A nanobody against a head decoration protein

The target is a head decoration protein, with this sequence: MSMQEKFETTMDNLFAASQIMPVVNDSMTIKKSQGVLKRGALLDKDGNLCTVDSGKTTISEVYAVLAEDVDTASADKSAPVYLTGEFNEDALSFKTENSAAIADFKPSARKVGIFFKKSI

The starting binder is a nanobody: QVQLQESGGGLVQPGGSLRLSCAASGDTFNIYLMGWYRQAPGHQRELVAVKFLERAANYTESVKGRFTISRDNARKMVYLQMNSLKPEDTAVYYCNASQGNYWDDGDEPIYYWGQGTQVTVSS

Folding the sequences together gives this model.
């Protein structure tokens, strides 16, 4: 098992400037064959990067936010995630095919305690 | 615009049980999260349990198996059943709730706190 942990000491913008609600941490299995997923990736409950289909009739339900970069090229990986929190939406990522936008994922995210905040 | 009112605290012997209640009133639409925190003298406020609409409850490690959070969405209530109480559970317990505003370009949750209810576990 590859233990590629990237230590990011930067003051990245993932968390919104003000954290009022609890951040709940966990780990989960991230499915293989998704390349390198970045800290801030939106994940569904199965460990897949969130996406929408053509016509947006099927929209991934957000489950967690990836807490560190993970390389999934050759194997499923166990990785730390945030189950809840207030996140800068500019630092979140998802599959952009089919004109996906961050707004597509807001309804499911807020139901599990994940809030997308703007830096206005 | 949301008021939280706790009840059910008190004095109990080690090994005993208490059930805390928290009622939400006012403009209670879109409450996505309700939970309990506690603060012992000389300590920072810590999460005890949280319940979301679409997620299993989460608990701090020291209370797992002893405390159970439950939520009655129709009555806008959250409960904390506390069993097998220990002296280290002595604290002021605060109810909280998160209310979302999904009409804006970004989510801006509003976070509400109750005034707290004292739980004292001593022999």
């Amino acid at each position: 098992m590859s233990m590629q942990e990237k230590f990011e000491t930067t003051m990245d913008n993932l968390f919104a400037a003000s954290q009022i609600m609890p951040v709940v941490n966990d780990s989960m299995t991230i499915k293989k064959s998704q390349g390198v997923l970045k800290r801030g990736a939106l994940l569904d409950k199965d460990g897949n990067l969130c996406t929408v289909d053509s016509g947006k009739t099927t929209i991934s339900e957000v489950y967690a936010v990836l807490a560190e970069d993970v390389d999934t090229a050759s194997a499923d990986k166990s990785a730390p995630v945030y189950l809840t929190g207030e996140f800068n939406e500019d630092a979140l990522s998802f599959k952009t095919e089919n004109s996906a936008a961050i707004a597509d994922f807001k309804p499911s995210a807020r139901k599990v305690g994940i809030f997308f905040k703007k830096s206005i | 615009q949301v008021q939280l009112q706790e009840s059910g605290g008190g004095l109990v012997q080690p090994g005993g049980s208490l059930r805390l209640s928290c009622a939400a009133s006012g403009d209670t639409f879109n409450i996505y999260l309700m939970g309990w925190y506690r603060q012992a003298p000389g300590h920072q406020r810590e999460l005890v349990a949280v319940k979301f609409l679409e997620r299993a409850a989460n608990y701090t490690e020291s209370v797992k198996g002893r405390f159970t959070i439950s939520r009655d969405n129709a009555r806008k209530m959250v409960y904390l059943q506390m069993n097998s109480l220990k002296p280290e559970d002595t604290a002021v317990y605060y109810c909280n709730a998160s209310q979302g505003n999904y009409w804006d370009d970004g989510d801006e949750p509003i976070y509400y706190w109750g005034q707290g209810t004292q739980v004292t576990v001593s022999s």

Residues are numbered sequentially along each chain, not by an antibody scheme. Every structure, gain, loss and tie described here is a computational estimate rather than a measurement.

In the starting design, CDR2 places F52 against target T84, V112 and G113, while R55 hydrogen-bonds to the backbone of target Y63, L83 and V112. In CDR3, D107 forms a salt bridge with target R110 and hydrogen-bonds to the backbone of target F116, and Y111 rests on target I20 and M21. CDR1 adds Y32, against target R110 and K111.

Substitutions are always in the binder. Each candidate is made from, and compared with, the incumbent, meaning the best design so far.

1. Problem: How do R55I and N58D, both in CDR2, compare with the start? Solution: They give a predicted loss, so the start remains the incumbent. The candidate has no reliable pose, which leaves any explanation an inference. Isoleucine cannot reproduce the side-chain hydrogen bonds from R55 to the target backbone, and aspartate puts a charge where N58 meets the nonpolar target V24. Either could be responsible.

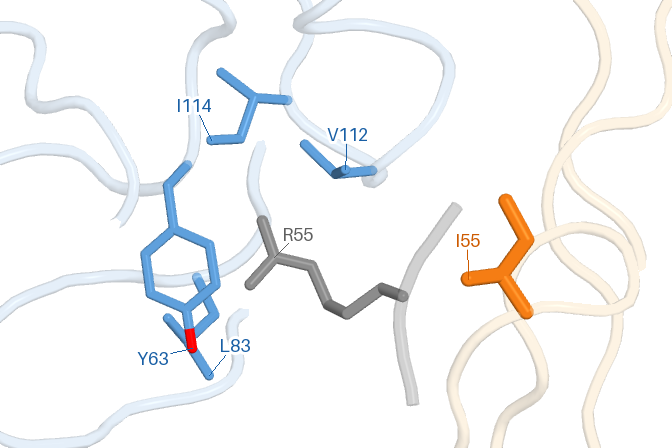
R55I, laid onto the earlier pose near target Y63, L83, V112 and I114, with the old side chain gray, the new one orange and target residues blue. The close-ups each come from a single predicted structure, whose polar contacts are dashed; the discussion ignores those that don't recur across predictions.

2. Problem: What follows from G106N, E108D and P109L in CDR3? Solution: The candidate comes out ahead in the prediction and becomes the incumbent. Where glycine only grazed the target, N106 lies against target K118 and hydrogen-bonds to its backbone. L109 keeps the proline's contact with target F115 and also reaches target E86. The shorter D108 gives up a salt bridge with target K117, a cost the new contacts may outweigh.

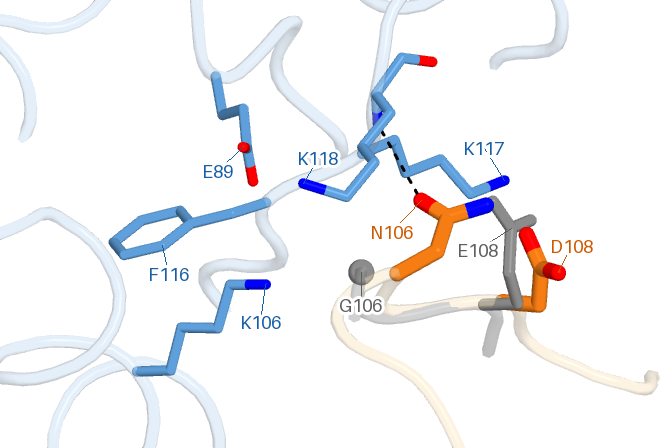
G106N and E108D, shown with target K106, F116, K117 and K118.

3. Problem: What is the effect of F52S with R55L in CDR2? Solution: The pair scores below the incumbent and is dropped. No dependable pose emerges. Serine removes the ring that covers target M21, T84, V112 and G113. Leucine might still suit target L83 and V112, but its side chain offers their backbone no hydrogen bonds.

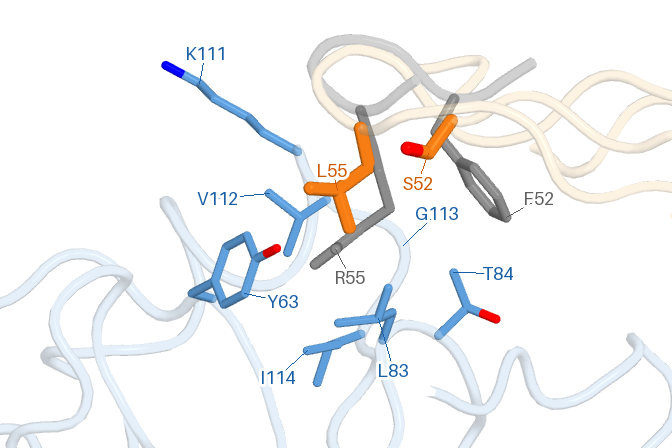
R55L and F52S, shown with target Y63, L83, T84, V112 and G113.

4. Problem: How do F52N and R55H fare alongside D108Y in CDR3? Solution: The predicted loss is large, and the incumbent stays. With the pose uncertain, only the chemistry offers clues. Asparagine is small and polar for the patch under F52, and histidine lacks arginine's reach. Tyrosine adds bulk where D108 only skims target K117.

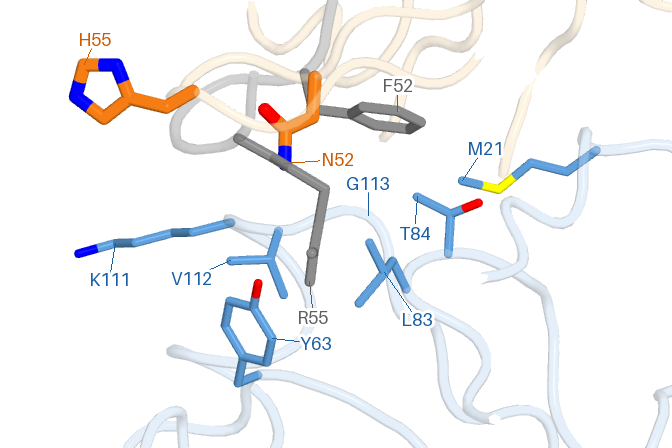
F52N and R55H, shown with target M21, Y63, L83, T84 and V112.

5. Problem: What do F29S and Y32V do in CDR1? Solution: They come out about level in the prediction and are not kept. Position 29 has no lasting target contact with either side chain. V32 retains the tyrosine's contact with target F115 but no longer reaches target R110, which suggests that the ring is dispensable.

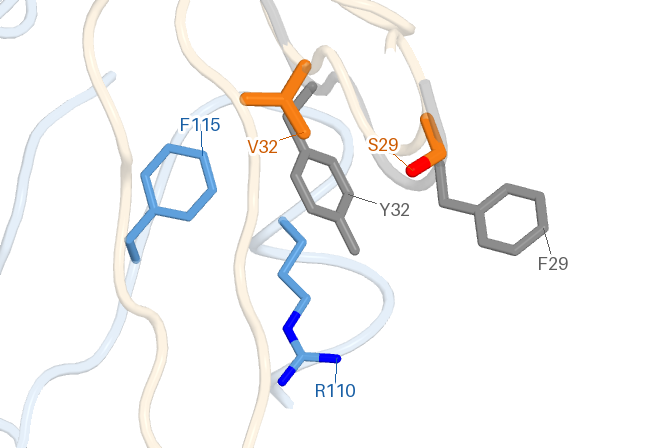
Y32V and F29S, shown with target R110 and F115.

6. Problem: Where do F52G, D107Y and D108E leave the design? Solution: It falls far behind in the prediction, so the incumbent stands. The binder cannot be placed with confidence. Glycine removes the F52 side chain entirely, and tyrosine cannot form the salt bridge that D107 makes with target R110. D108E merely restores the starting residue, making it the least likely cause.

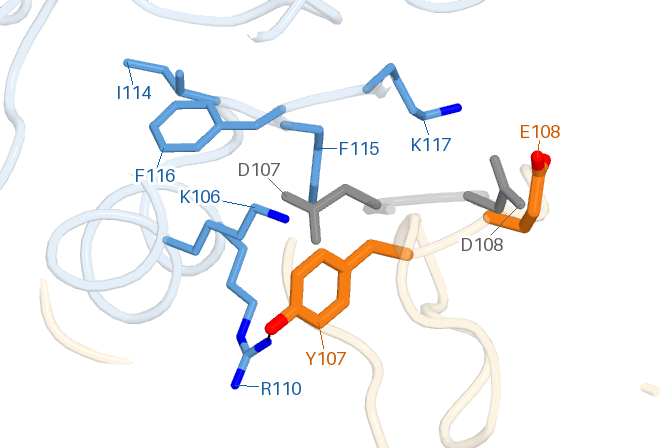
D107Y and D108E, shown with target R110, F115, F116 and K117.

7. Problem: What happens with L33I in CDR1 plus F52W and R55S in CDR2? Solution: The combination is computed to be unfavorable and is set aside. Its pose is unresolved. Tryptophan is aromatic but may be too large for the space F52 fills, and serine is probably too short for the backbone bonds of R55. Isoleucine also reshapes the side chain touching target M21, so the blame cannot be assigned.

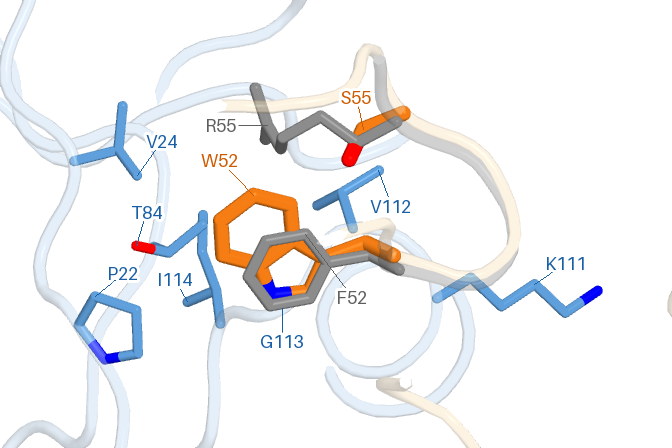
F52W and R55S, shown with target T84, K111, V112 and G113.

8. Problem: How does the design respond to E54A and N58L in CDR2? Solution: There is a predicted gain, and both substitutions carry forward. Like the glutamate, A54 touches target K111 and makes a backbone-to-backbone hydrogen bond with it, which needs no particular side chain. L58 meets target V24 just as asparagine did. The unchanged contacts do not explain the gain, though leucine is plausibly a better partner for a nonpolar valine.

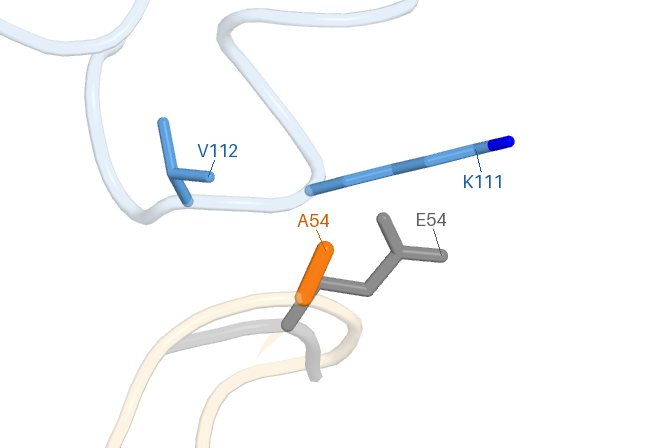
E54A, shown with target K111 and V112.

9. Problem: What comes of R55V in CDR2 with D105Q in CDR3? Solution: The candidate scores far below the incumbent and is discarded. It yields no trustworthy pose. Valine, being short and nonpolar, cannot bond to the backbone of target Y63, L83 and V112 as R55 does. Glutamine could keep the backbone hydrogen bond from D105 to target K106, but removes a negative charge beside that lysine.

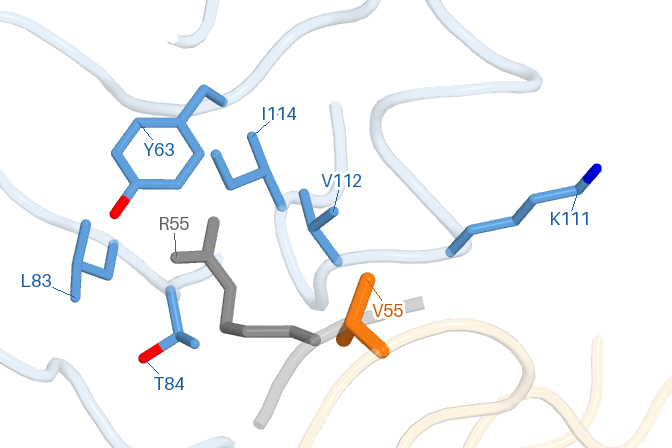
R55V, shown with target Y63, L83, T84 and V112.

10. Problem: What is the result of L33G in CDR1 with D108N and Y111K in CDR3? Solution: The set is computed to be strongly unfavorable, leaving the incumbent in place. Again the pose is uncertain. Glycine strips away the leucine that lies against target M21 and F115, perhaps leaving a gap. Lysine replaces a tyrosine that touches target I20 and hydrogen-bonds to target E86. D108 has little contact to lose.

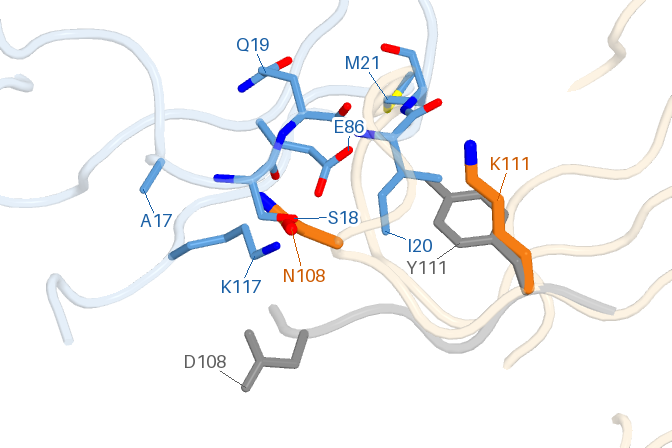
Y111K and D108N, laid onto the earlier pose near target I20, M21, E86 and K117.

11. Problem: How does Y32V fare when paired with L33M in CDR1? Solution: This pairing scores above the incumbent and replaces it. V32 again holds target F115 and releases target R110, which binder Y102 now touches. M33 leaves target F115 but stays on target M21, where binder F52 joins it. Since Y32V was part of a tie in candidate 5, the flexible methionine may be the useful change, though neither is tested alone.

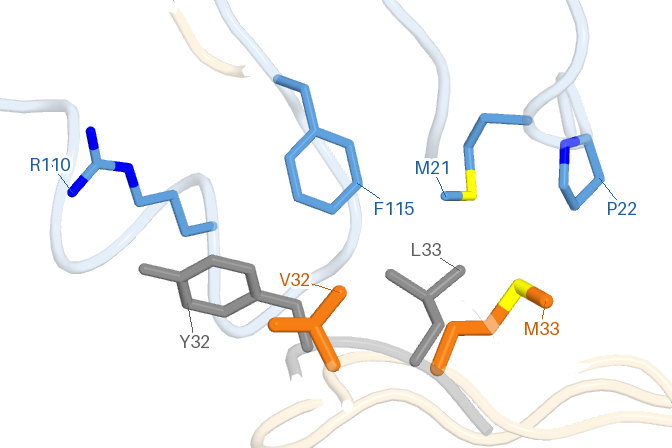
L33M and Y32V, shown with target M21, P22, R110 and F115.

12. Problem: What do D105F and D107K do in CDR3? Solution: They come out behind in the prediction and are not adopted. F105 lies against target K106, P107 and R110 but lacks the aspartate's salt bridge to target K106. Binder K107 only brushes target R110, having lost the salt bridge there and the hydrogen bonds to target F116 and K117. Removing acids and adding a lysine probably suits this positively charged surface poorly.

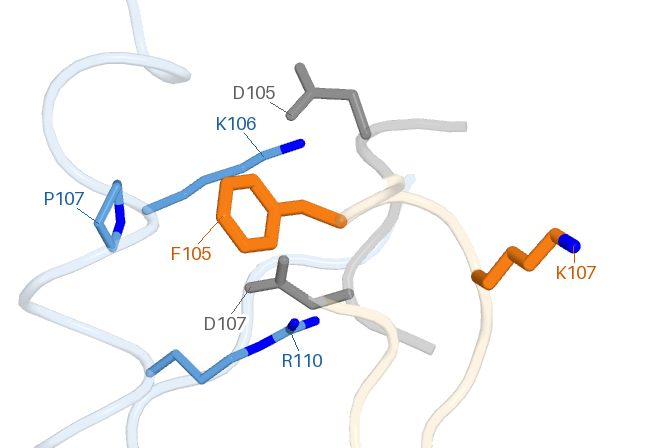
D107K and D105F, with the old binder laid onto the new pose near target K106, P107 and R110.

13. Problem: How do L53V and A54D in CDR2 combine with Y111V in CDR3? Solution: The computed result is essentially unchanged, and the incumbent is retained. V53 and D54 preserve the backbone hydrogen bonds to target K111. Binder V111 still touches target I20 but loses the tyrosine's hydrogen bonds to target M21 and E86. Those bonds appear not to be essential, unless another change compensates.

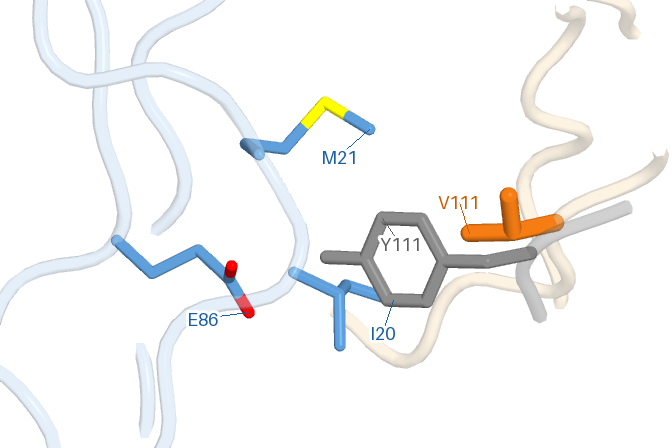
Y111V, shown with target I20, M21 and E86.

14. Problem: What follows from S98A and G100L in CDR3? Solution: The pair is computed to be favorable and becomes the incumbent. Alanine, like serine, has only marginal contact with target M21. Glycine made no steady contact, whereas L100 rests against target R110, whose long side chain offers nonpolar surface as well as charge. That addition is the likelier source of the gain, although it is not isolated.

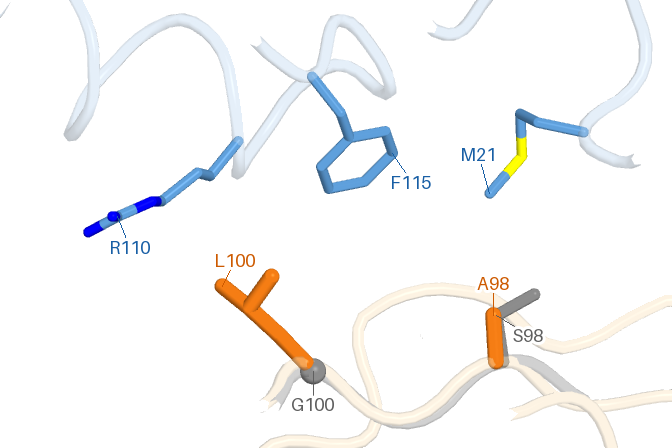
G100L and S98A, shown with target M21, R110 and F115.

15. Problem: What is the effect of F29T in CDR1 with L53E in CDR2? Solution: The prediction is close to a tie, so neither is kept. Position 29 still makes no steady contact. E53 maintains the leucine's packing and backbone hydrogen bond with target K111, but forms no salt bridge with it. A nearby opposite charge does not guarantee an ion pair.

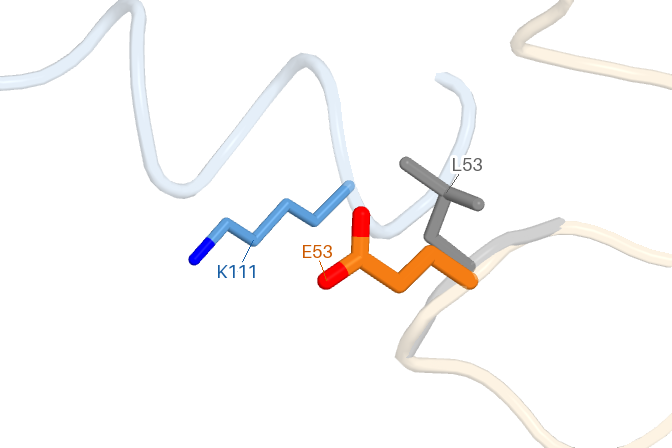
L53E, shown with target K111.

The best design overall is candidate 14, which comes out far ahead of the start in the prediction and has a confidently modelled interface. It carries Y32V, L33M, E54A, N58L, S98A, G100L, G106N, E108D and P109L.

Its sequence is: QVQLQESGGGLVQPGGSLRLSCAASGDTFNIVMMGWYRQAPGHQRELVAVKFLARAALYTESVKGRFTISRDNARKMVYLQMNSLKPEDTAVYYCNAAQLNYWDDNDDLIYYWGQGTQVTVSS

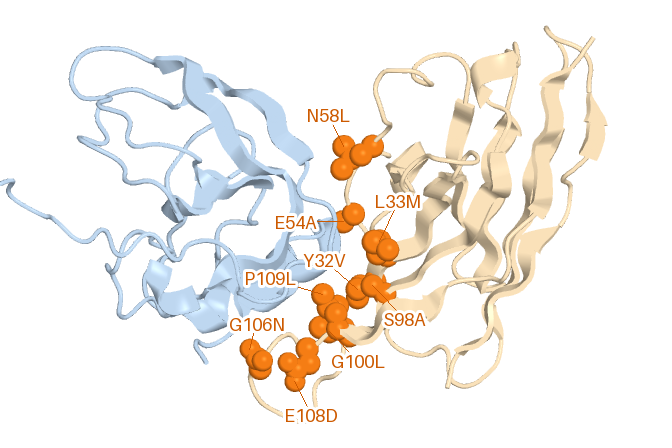
The whole final complex, with the target pale blue, the binder pale orange and the side chains that differ from the start as orange spheres.

Against this target, the predictions favor keeping F52 over target T84, V112 and G113, and R55 reaching the backbone of target Y63, L83 and V112. They also favor aspartates at binder positions 105 and 107, facing target K106, K118 and R110. Every candidate that alters one of these positions falls behind, though always with other substitutions present.

Around that core, the predictions favor nonpolar side chains: V32 and L109 on target F115, M33 on target M21, L58 on target V24 and L100 on target R110. N106 adds a hydrogen bond to the backbone of target K118. Binder positions 53 and 54 bond through their backbones and tolerate varied side chains, as does the non-contacting position 29, while position 111 accepts tyrosine or valine. The changes to avoid, on these estimates, are shortening R55, resizing F52, reducing position 33 to glycine, and trading the aspartates at 105 and 107 for neutral or positive residues.